The starting design is a helical minibinder modelled against a ricin-type beta-trefoil lectin domain-like protein.

Target sequence: MKKYKVMLAAGVMTVASASVYAQIRENSYAIVNVVTGKVLRIKDANGQDGTPIVSYSAVNWKCVTWDFQQTKDGAYRLKSLFSEKTLGPSSDGKTLEEQTVANSSEEQVYEFIPAGNDTYFIKQRKKGLFVTPADENGTVDEPVLLQAKKNSDIQKWKLREQHPTM

Starting binder: QLTPKELKELMEEAREDFEDFIEELEEKAKNAESPEEARRLRRLIATAKEKFLEMMREFEKLADEMSPADFRNLFKHFLKSQ

The two are predicted to dock like this:
């Protein structure tokens, strides 16, 4: 194999690898769906484990606001400003629910994969499933799903920095 | 999700509960064992009153996006944080 072919392949692979993870400044954000305009919320501001993560209207409230905590490898754990809990898969793996933080759990780690125009696909690391609203209308209080990648705007999210007092 | 009637009833209940909470704090300030504690409690009372009014204004603005459970959970959290 010629030496310059190996060097070019390594260079290309390095550049491609660098584009996988977002560079999101650690701060507090609402997570807004590109299609529905709805945000991720702990249902009814309920701080109990097992509370569904639902679609809700975009408000400046702690119960729709997440503290983004970067892992060493550039993924994120998300902590609710309201309950100080996080989100992970329900027992059947189909929906997201509120959970007590478990720092050893990969089920509570999310990859924010750039999708253009400051949008992201949000991948739950352990299962490789994507955060997805229950429908394209963004029905309020419908549980948010974990689904296989659809390559669709319905799986794209924007981050809105906010600092709610309630 | 909150009707005008539900909002009015929940806000009145919250005001009554908040007044009771403030009354307890005022009694503690009156019976404080030091001037420093009395002053601390009086500042806490003033701040809590300002925050309560701000919260009620926000709930009025957003009533059509709230449920009764929302109102109760947000208010309970507010009281606990004071």
């Amino acid at each position: 194999m010629k030496k310059y072919k190996v060097m070019l392949a390594a260079g290309v692979m390095t550049v491609a690898s660098a584009s996988v993870y977002a560079q999101i400044r650690e701060n507090s954000y609402a997570i807004v769906n590109v299609v529905t305009g709805k945000v991720l919320r702990i249902k009814d501001a309920n701080g109990q484990d097992g509370t569904p993560i639902v679609s809700y209207s975009a408000v400046n409230w702690k119960c729709v606001t997440w503290d983004f905590q970067q892992t060493k490898d550039g993924a994120y754990r998300l902590k609710s400003l309201f309950s100080e809990k996080t989100l992970g898969p329900s027992s059947d793996g189909k929906t997201l629910e509120e959970q007590t933080v478990a720092n050893s759990s990969e089920e509570q780690v999310y990859e924010f994969i750039p999708a253009g125009n400051d949008t992201y696909f949000i991948k739950q690391r352990k299962k490789g499933l994507f955060v997805t609203p229950a429908d394209e209308n963004g029905t309020v209080d419908e549980p948010v799903l974990l689904q296989a990648k659809k390559n669709s705007d319905i799986q794209k999210w924007k981050l809105r920095e906010q600092h709610p007092t309630m | 999700q909150l009707t005008p009637k539900e909002l009015k009833e929940l806000m009145e209940e919250a005001r009554e509960d908040f007044e009771d909470f403030i009354e307890e704090l005022e009694e503690k300030a009156k019976n404080a064992e030091s001037p420093e504690e009395a002053r601390r409690l009086r500042r806490l009372i003033a701040t809590a009153k300002e925050k309560f009014l701000e919260m009620m204004r926000e709930f009025e603005k957003l009533a059509d996006e709230m449920s009764p459970a929302d109102f109760r959970n947000l208010f309970k959290h507010f009281l606990k944080s004071q």

The binder's second helix lies against target W61 and M166, and the following loop reaches target Y56, S57 and D44. Its third helix runs past target R41, D44, A45, W61 and F82. Of these target residues, R41 and Y56 sit in strands and the rest in loops.

All structures here are computer-generated, and every effect on binding is predicted from them, not measured. Each variant changes the binder and is compared with the running best, initially the starting design.

## E58K and E65F

What do E58K and E65F do together? In helix 2, E58 rests on target M166, while E65 in the loop hydrogen-bonds to target S57 and, through the backbone, to Y56.

The pair is predicted to weaken binding, and no reliable pose emerges. Phenylalanine cannot form glutamate's side-chain hydrogen bonds, which may matter, though the charge reversal at 58 could also contribute.

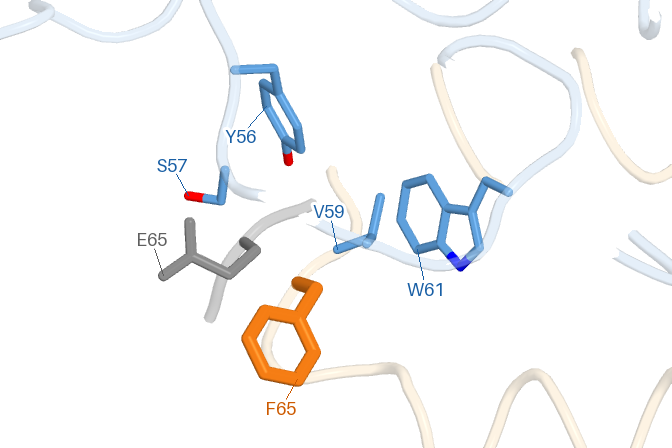
E65F near target Y56, S57, V59 and W61, with the old side chain gray, the new one orange and target residues blue. Throughout, dashed lines are the polar contacts of just the one model drawn; the description keeps to bonds found in a majority of the models.

## R15A and S67T

How does the binder respond to R15A and S67T? R15 in helix 1 has no lasting target contact, and S67 in the loop hydrogen-bonds to target D44.

The result is a large predicted gain, and this variant becomes the running best. T67 keeps the hydrogen bond, and A15 stays off the interface. Threonine may stiffen the loop and alanine may stabilize the helix, but the contacts at these positions do not explain the gain.

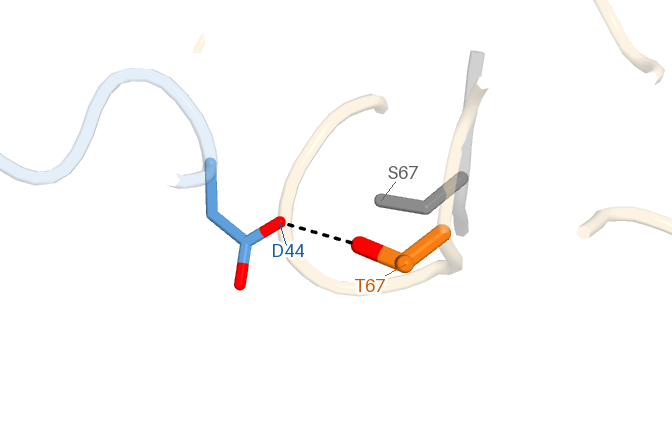
S67T beside target D44.

## E54Y, E58Q, M66A and N73D

What follows from E54Y, E58Q, M66A and N73D? In the running best, E54 makes no consistent contact, E58 leans on target W61, and M66 grazes target Y56 and W61. N73 in helix 3 hydrogen-bonds to the backbone of target D44 and touches A45.

Predicted affinity falls sharply, leaving no trustworthy pose. One suspect is D73, which lacks asparagine's hydrogen-bond donor and brings negative charge toward target D44.

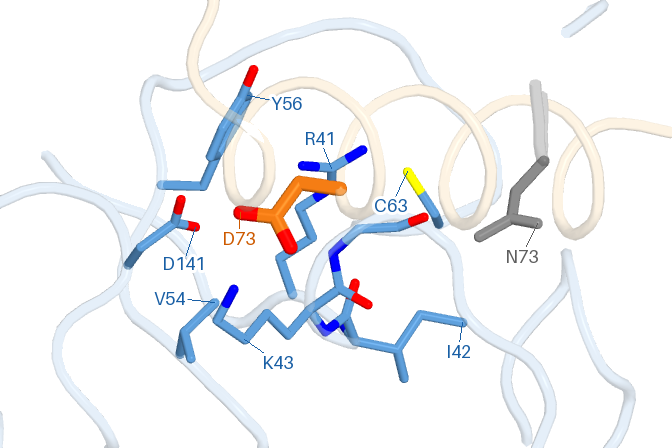
N73D, overlaid on the earlier design's pose, near target R41, K43, D44 and Y56.

## M55Y and L74S

How do M55Y and L74S fare? M55 in helix 2 meets target M166, and L74 in helix 3 sits against target A45 and W61.

They are computed to be strongly unfavorable, and the binder cannot be placed with confidence. Small, polar serine probably covers the nonpolar patch poorly, while tyrosine may fit less easily than flexible methionine.

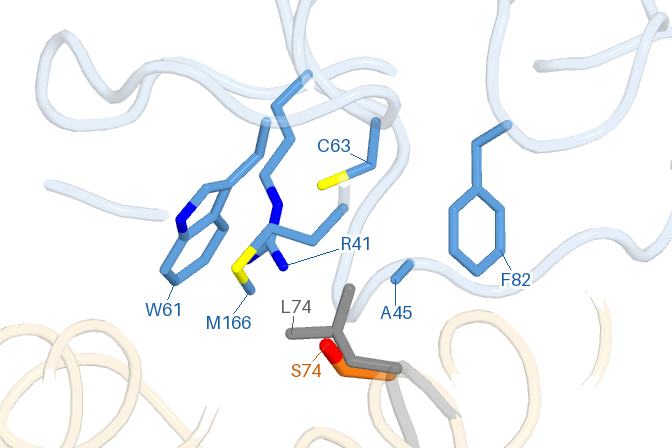
L74S, overlaid on the earlier design's pose, near target A45, W61 and F82.

## N73S and L74Y

What happens with N73S and L74Y? These neighbors both touch target A45, with N73 also bonding to the target D44 backbone and L74 reaching W61.

A large loss is predicted, with no dependable pose. Serine may be too short for the backbone bond, and tyrosine's ring may be the wrong shape for leucine's place.

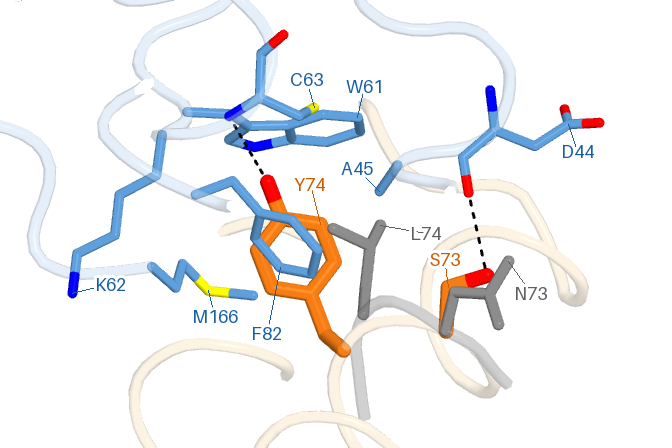
L74Y and N73S near target D44, A45, W61 and F82.

## E54Q and N73D

What is the effect of pairing E54Q with N73D? E54 has no regular partner on the target, whereas N73 bonds to the target D44 backbone.

This variant is predicted to be highly deleterious and has no well-defined pose. Since only N73 held a steady contact, the lost donor and added charge there are the likelier cause, although E54Q is not ruled out.

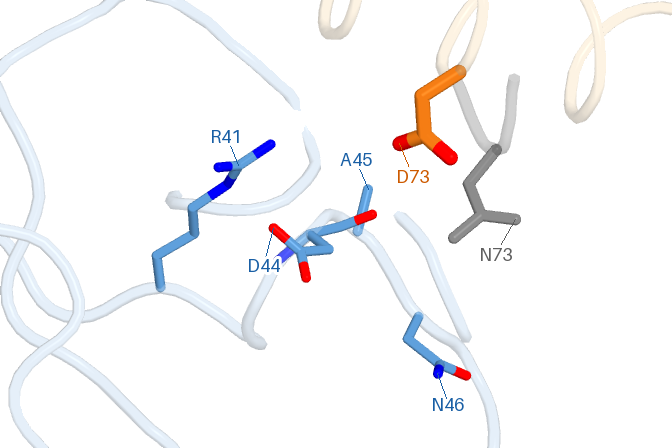
N73D near target R41, D44, A45 and N46.

## E54R and A69D

Where do E54R and A69D lead? E54 makes no stable contact, and A69 in helix 3 lies against target D44.

Predicted affinity falls. R54 finds no steady partner either, while D69 puts a carboxylate close to that of target D44. Repulsion between the two is a plausible explanation.

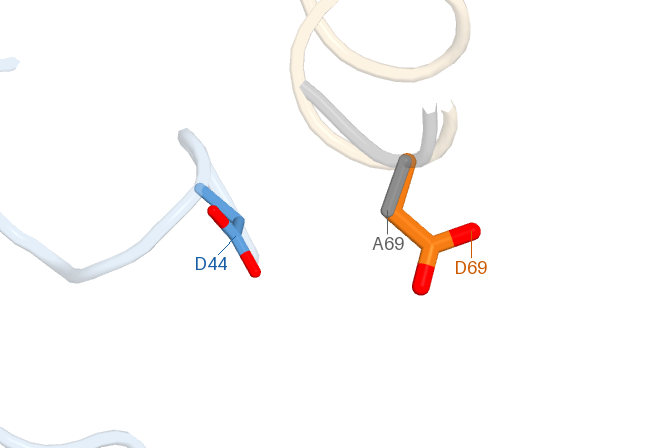
A69D beside target D44.

## L62V and M66V

What comes of L62V and M66V? L62 in helix 2 presses on target W61, and M66 in the loop only brushes target Y56 and W61.

Together they are predicted to weaken binding greatly. The valines keep the same partners, but binder E58 loses its contact with target W61. Shorter side chains may cover the tryptophan less fully, and valine is also less suited to a helix than leucine.

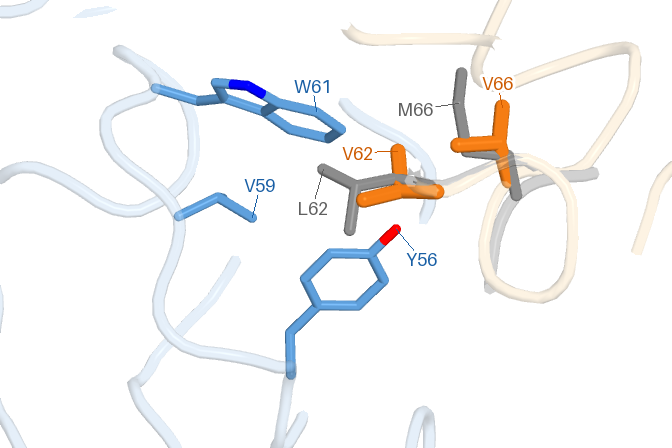
L62V and M66V near target Y56, V59 and W61.

## E58P and L74F

How does the interface take E58P and L74F? Both original residues contact target W61, and L74 also touches target A45.

The pair brings a large predicted loss, and the pose becomes uncertain. Proline lacks the backbone NH that a helix relies on and may distort helix 2, while phenylalanine may be too bulky at 74.

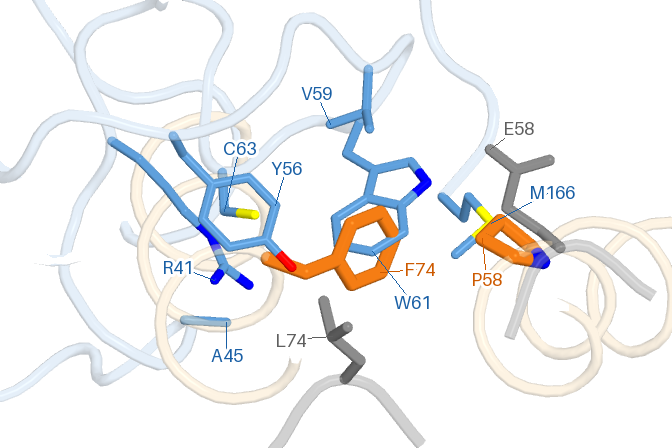
L74F and E58P, overlaid on the earlier design's pose, near target A45, W61 and M166.

## E54N, F59M, L62M and E65F

What do E54N, F59M, L62M and E65F add up to? E54 has no steady contact, F59 lies against target W61 and M166, and L62 against W61. E65 hydrogen-bonds to target Y56 and S57 and touches V140.

The combination is computed to be very unfavorable. N54 and M59 make no lasting contact, though M62 still meets target W61. F65 keeps the backbone bond to target Y56 but trades S57 and V140 for V59 and W61. Binder M55 and E58 also lose their packing, and T67 its hydrogen bond, suggesting that the whole interface shifts.

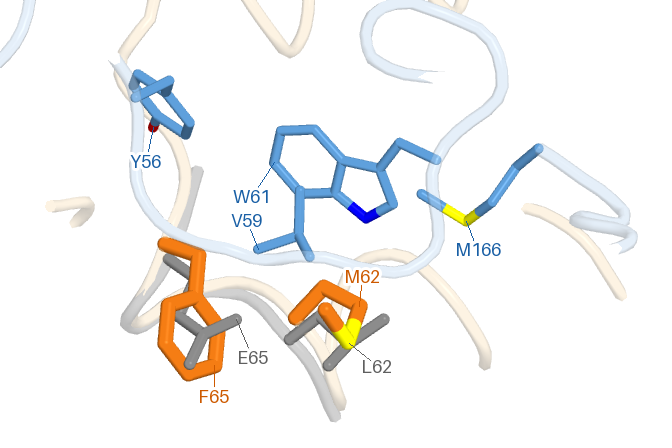
E65F and L62M near target Y56, V59, W61 and M166, with the old binder overlaid on the new pose.

## L62S and L74A

What about L62S with L74A? The two leucines meet target W61 from different helices, and L74 touches target A45 as well.

Predicted affinity drops steeply, and no convincing pose is found. Shrinking both side chains probably leaves much of the tryptophan's broad ring uncovered.

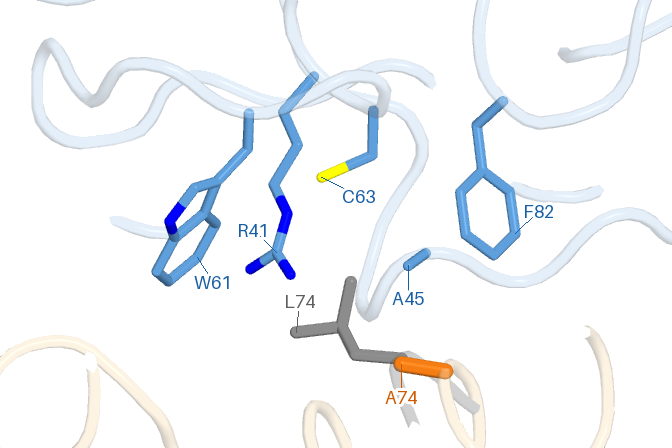
L74A near target A45, W61 and F82.

## M55A and N73E

How do M55A and N73E play out? M55 rests on target M166, while N73 bonds to the target D44 backbone and touches A45.

They are predicted to be severely deleterious, with the binder's placement unresolved. Alanine may not reach target M166, and glutamate, like aspartate, offers negative charge in place of a hydrogen-bond donor.

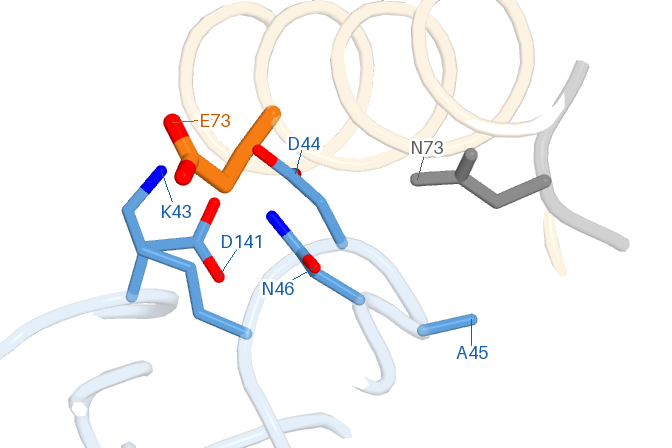
N73E, overlaid on the earlier design's pose, near target K43, D44, A45 and N46.

## E24S and D70S

What results from E24S and D70S? E24 in helix 1 has no consistent contact. D70 in helix 3 forms a salt bridge with target R41 and sits against the like-charged target D44.

These changes are predicted to strengthen binding and are carried into the running best. S70 hydrogen-bonds to target R41 and still touches D44, while S24 remains off the interface. Relief of repulsion may outweigh the lost salt bridge, although D70S is not tested alone.

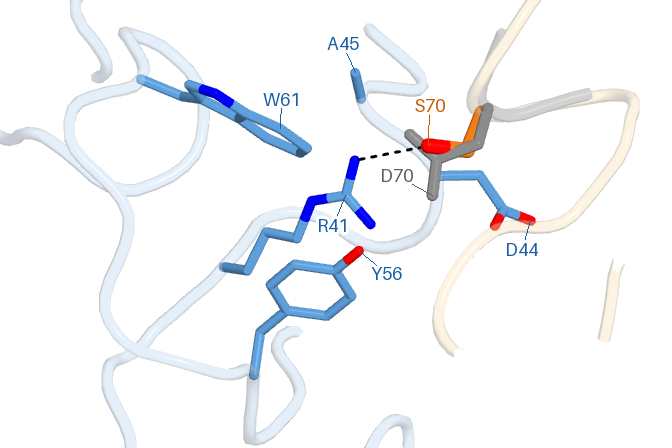
D70S near target R41, D44 and A45.

## K28Q, K51Q, L62H and L74I

How does the design behave with K28Q, K51Q, L62H and L74I? Neither lysine contacts the target steadily. Both leucines lie against target W61, and L74 also against A45.

The set is predicted to be beneficial and becomes the running best. H62 reaches target V59 as well as W61, and I74 keeps leucine's partners. Q51 grazes target T165, while Q28 has no steady contact. Binder E58 gains contact with target M166, and M66 settles against W61. Fuller packing around the tryptophan may explain the gain, but no single change can be credited.

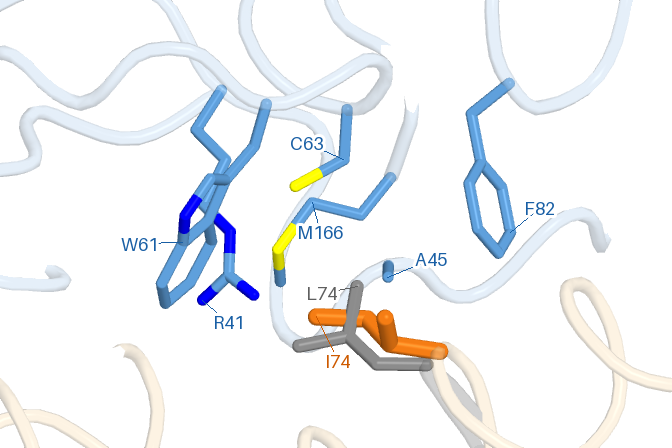
L74I near target A45, W61 and F82.

## M55W and I74F

What do M55W and I74F bring? M55 contacts target M166, and I74 contacts target A45 and W61.

Predicted affinity falls substantially. W55 still meets target M166, and F74 adds target C63 and F82 to its partners, but binder T67 stops packing against target D44. The larger rings may push the binder out of its fit, so extra contacts need not help.

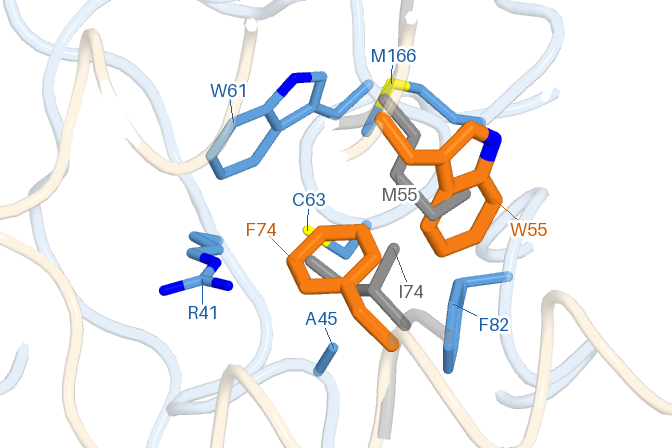
I74F and M55W near target A45, W61, C63, F82 and M166.

## What this target wants

The best design overall carries R15A, E24S, K28Q, K51Q, L62H, S67T, D70S and L74I. It shows a large predicted gain over the start, and its interface is modelled with confidence.

Final binder: QLTPKELKELMEEAAEDFEDFIESLEEQAKNAESPEEARRLRRLIATAKEQFLEMMREFEKHADEMTPASFRNIFKHFLKSQ

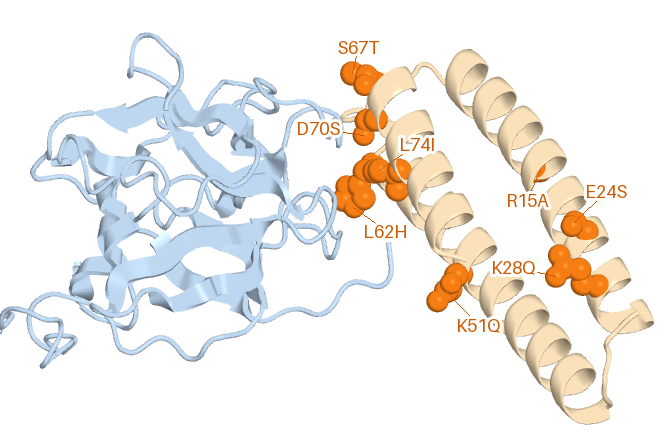
The final complex, with the target pale blue, the binder pale orange and side chains that differ from the start as orange spheres.

The predictions favor close, well-fitted cover for target W61, supplied by binder E58, F59, H62, M66 and I74, with E58 also hydrogen-bonding to it. Position 74 appears to need a medium-sized aliphatic side chain, leucine or isoleucine, since every variant with a small or aromatic residue there has a predicted loss. Histidine or leucine suits 62, and methionine suits 55, beside target M166.

Around target D44 and R41, the predictions favor uncharged residues: threonine at 67, alanine at 69, serine at 70 and asparagine at 73. They also favor keeping E65, which bonds to target Y56 and S57. H77 contacts target F82 but is never varied.

The features to avoid appear to be acidic side chains next to target D44, proline within helix 2, and shrinking or overfilling the packing at target W61 and M166. Because every variant combines changes, these preferences remain inferences.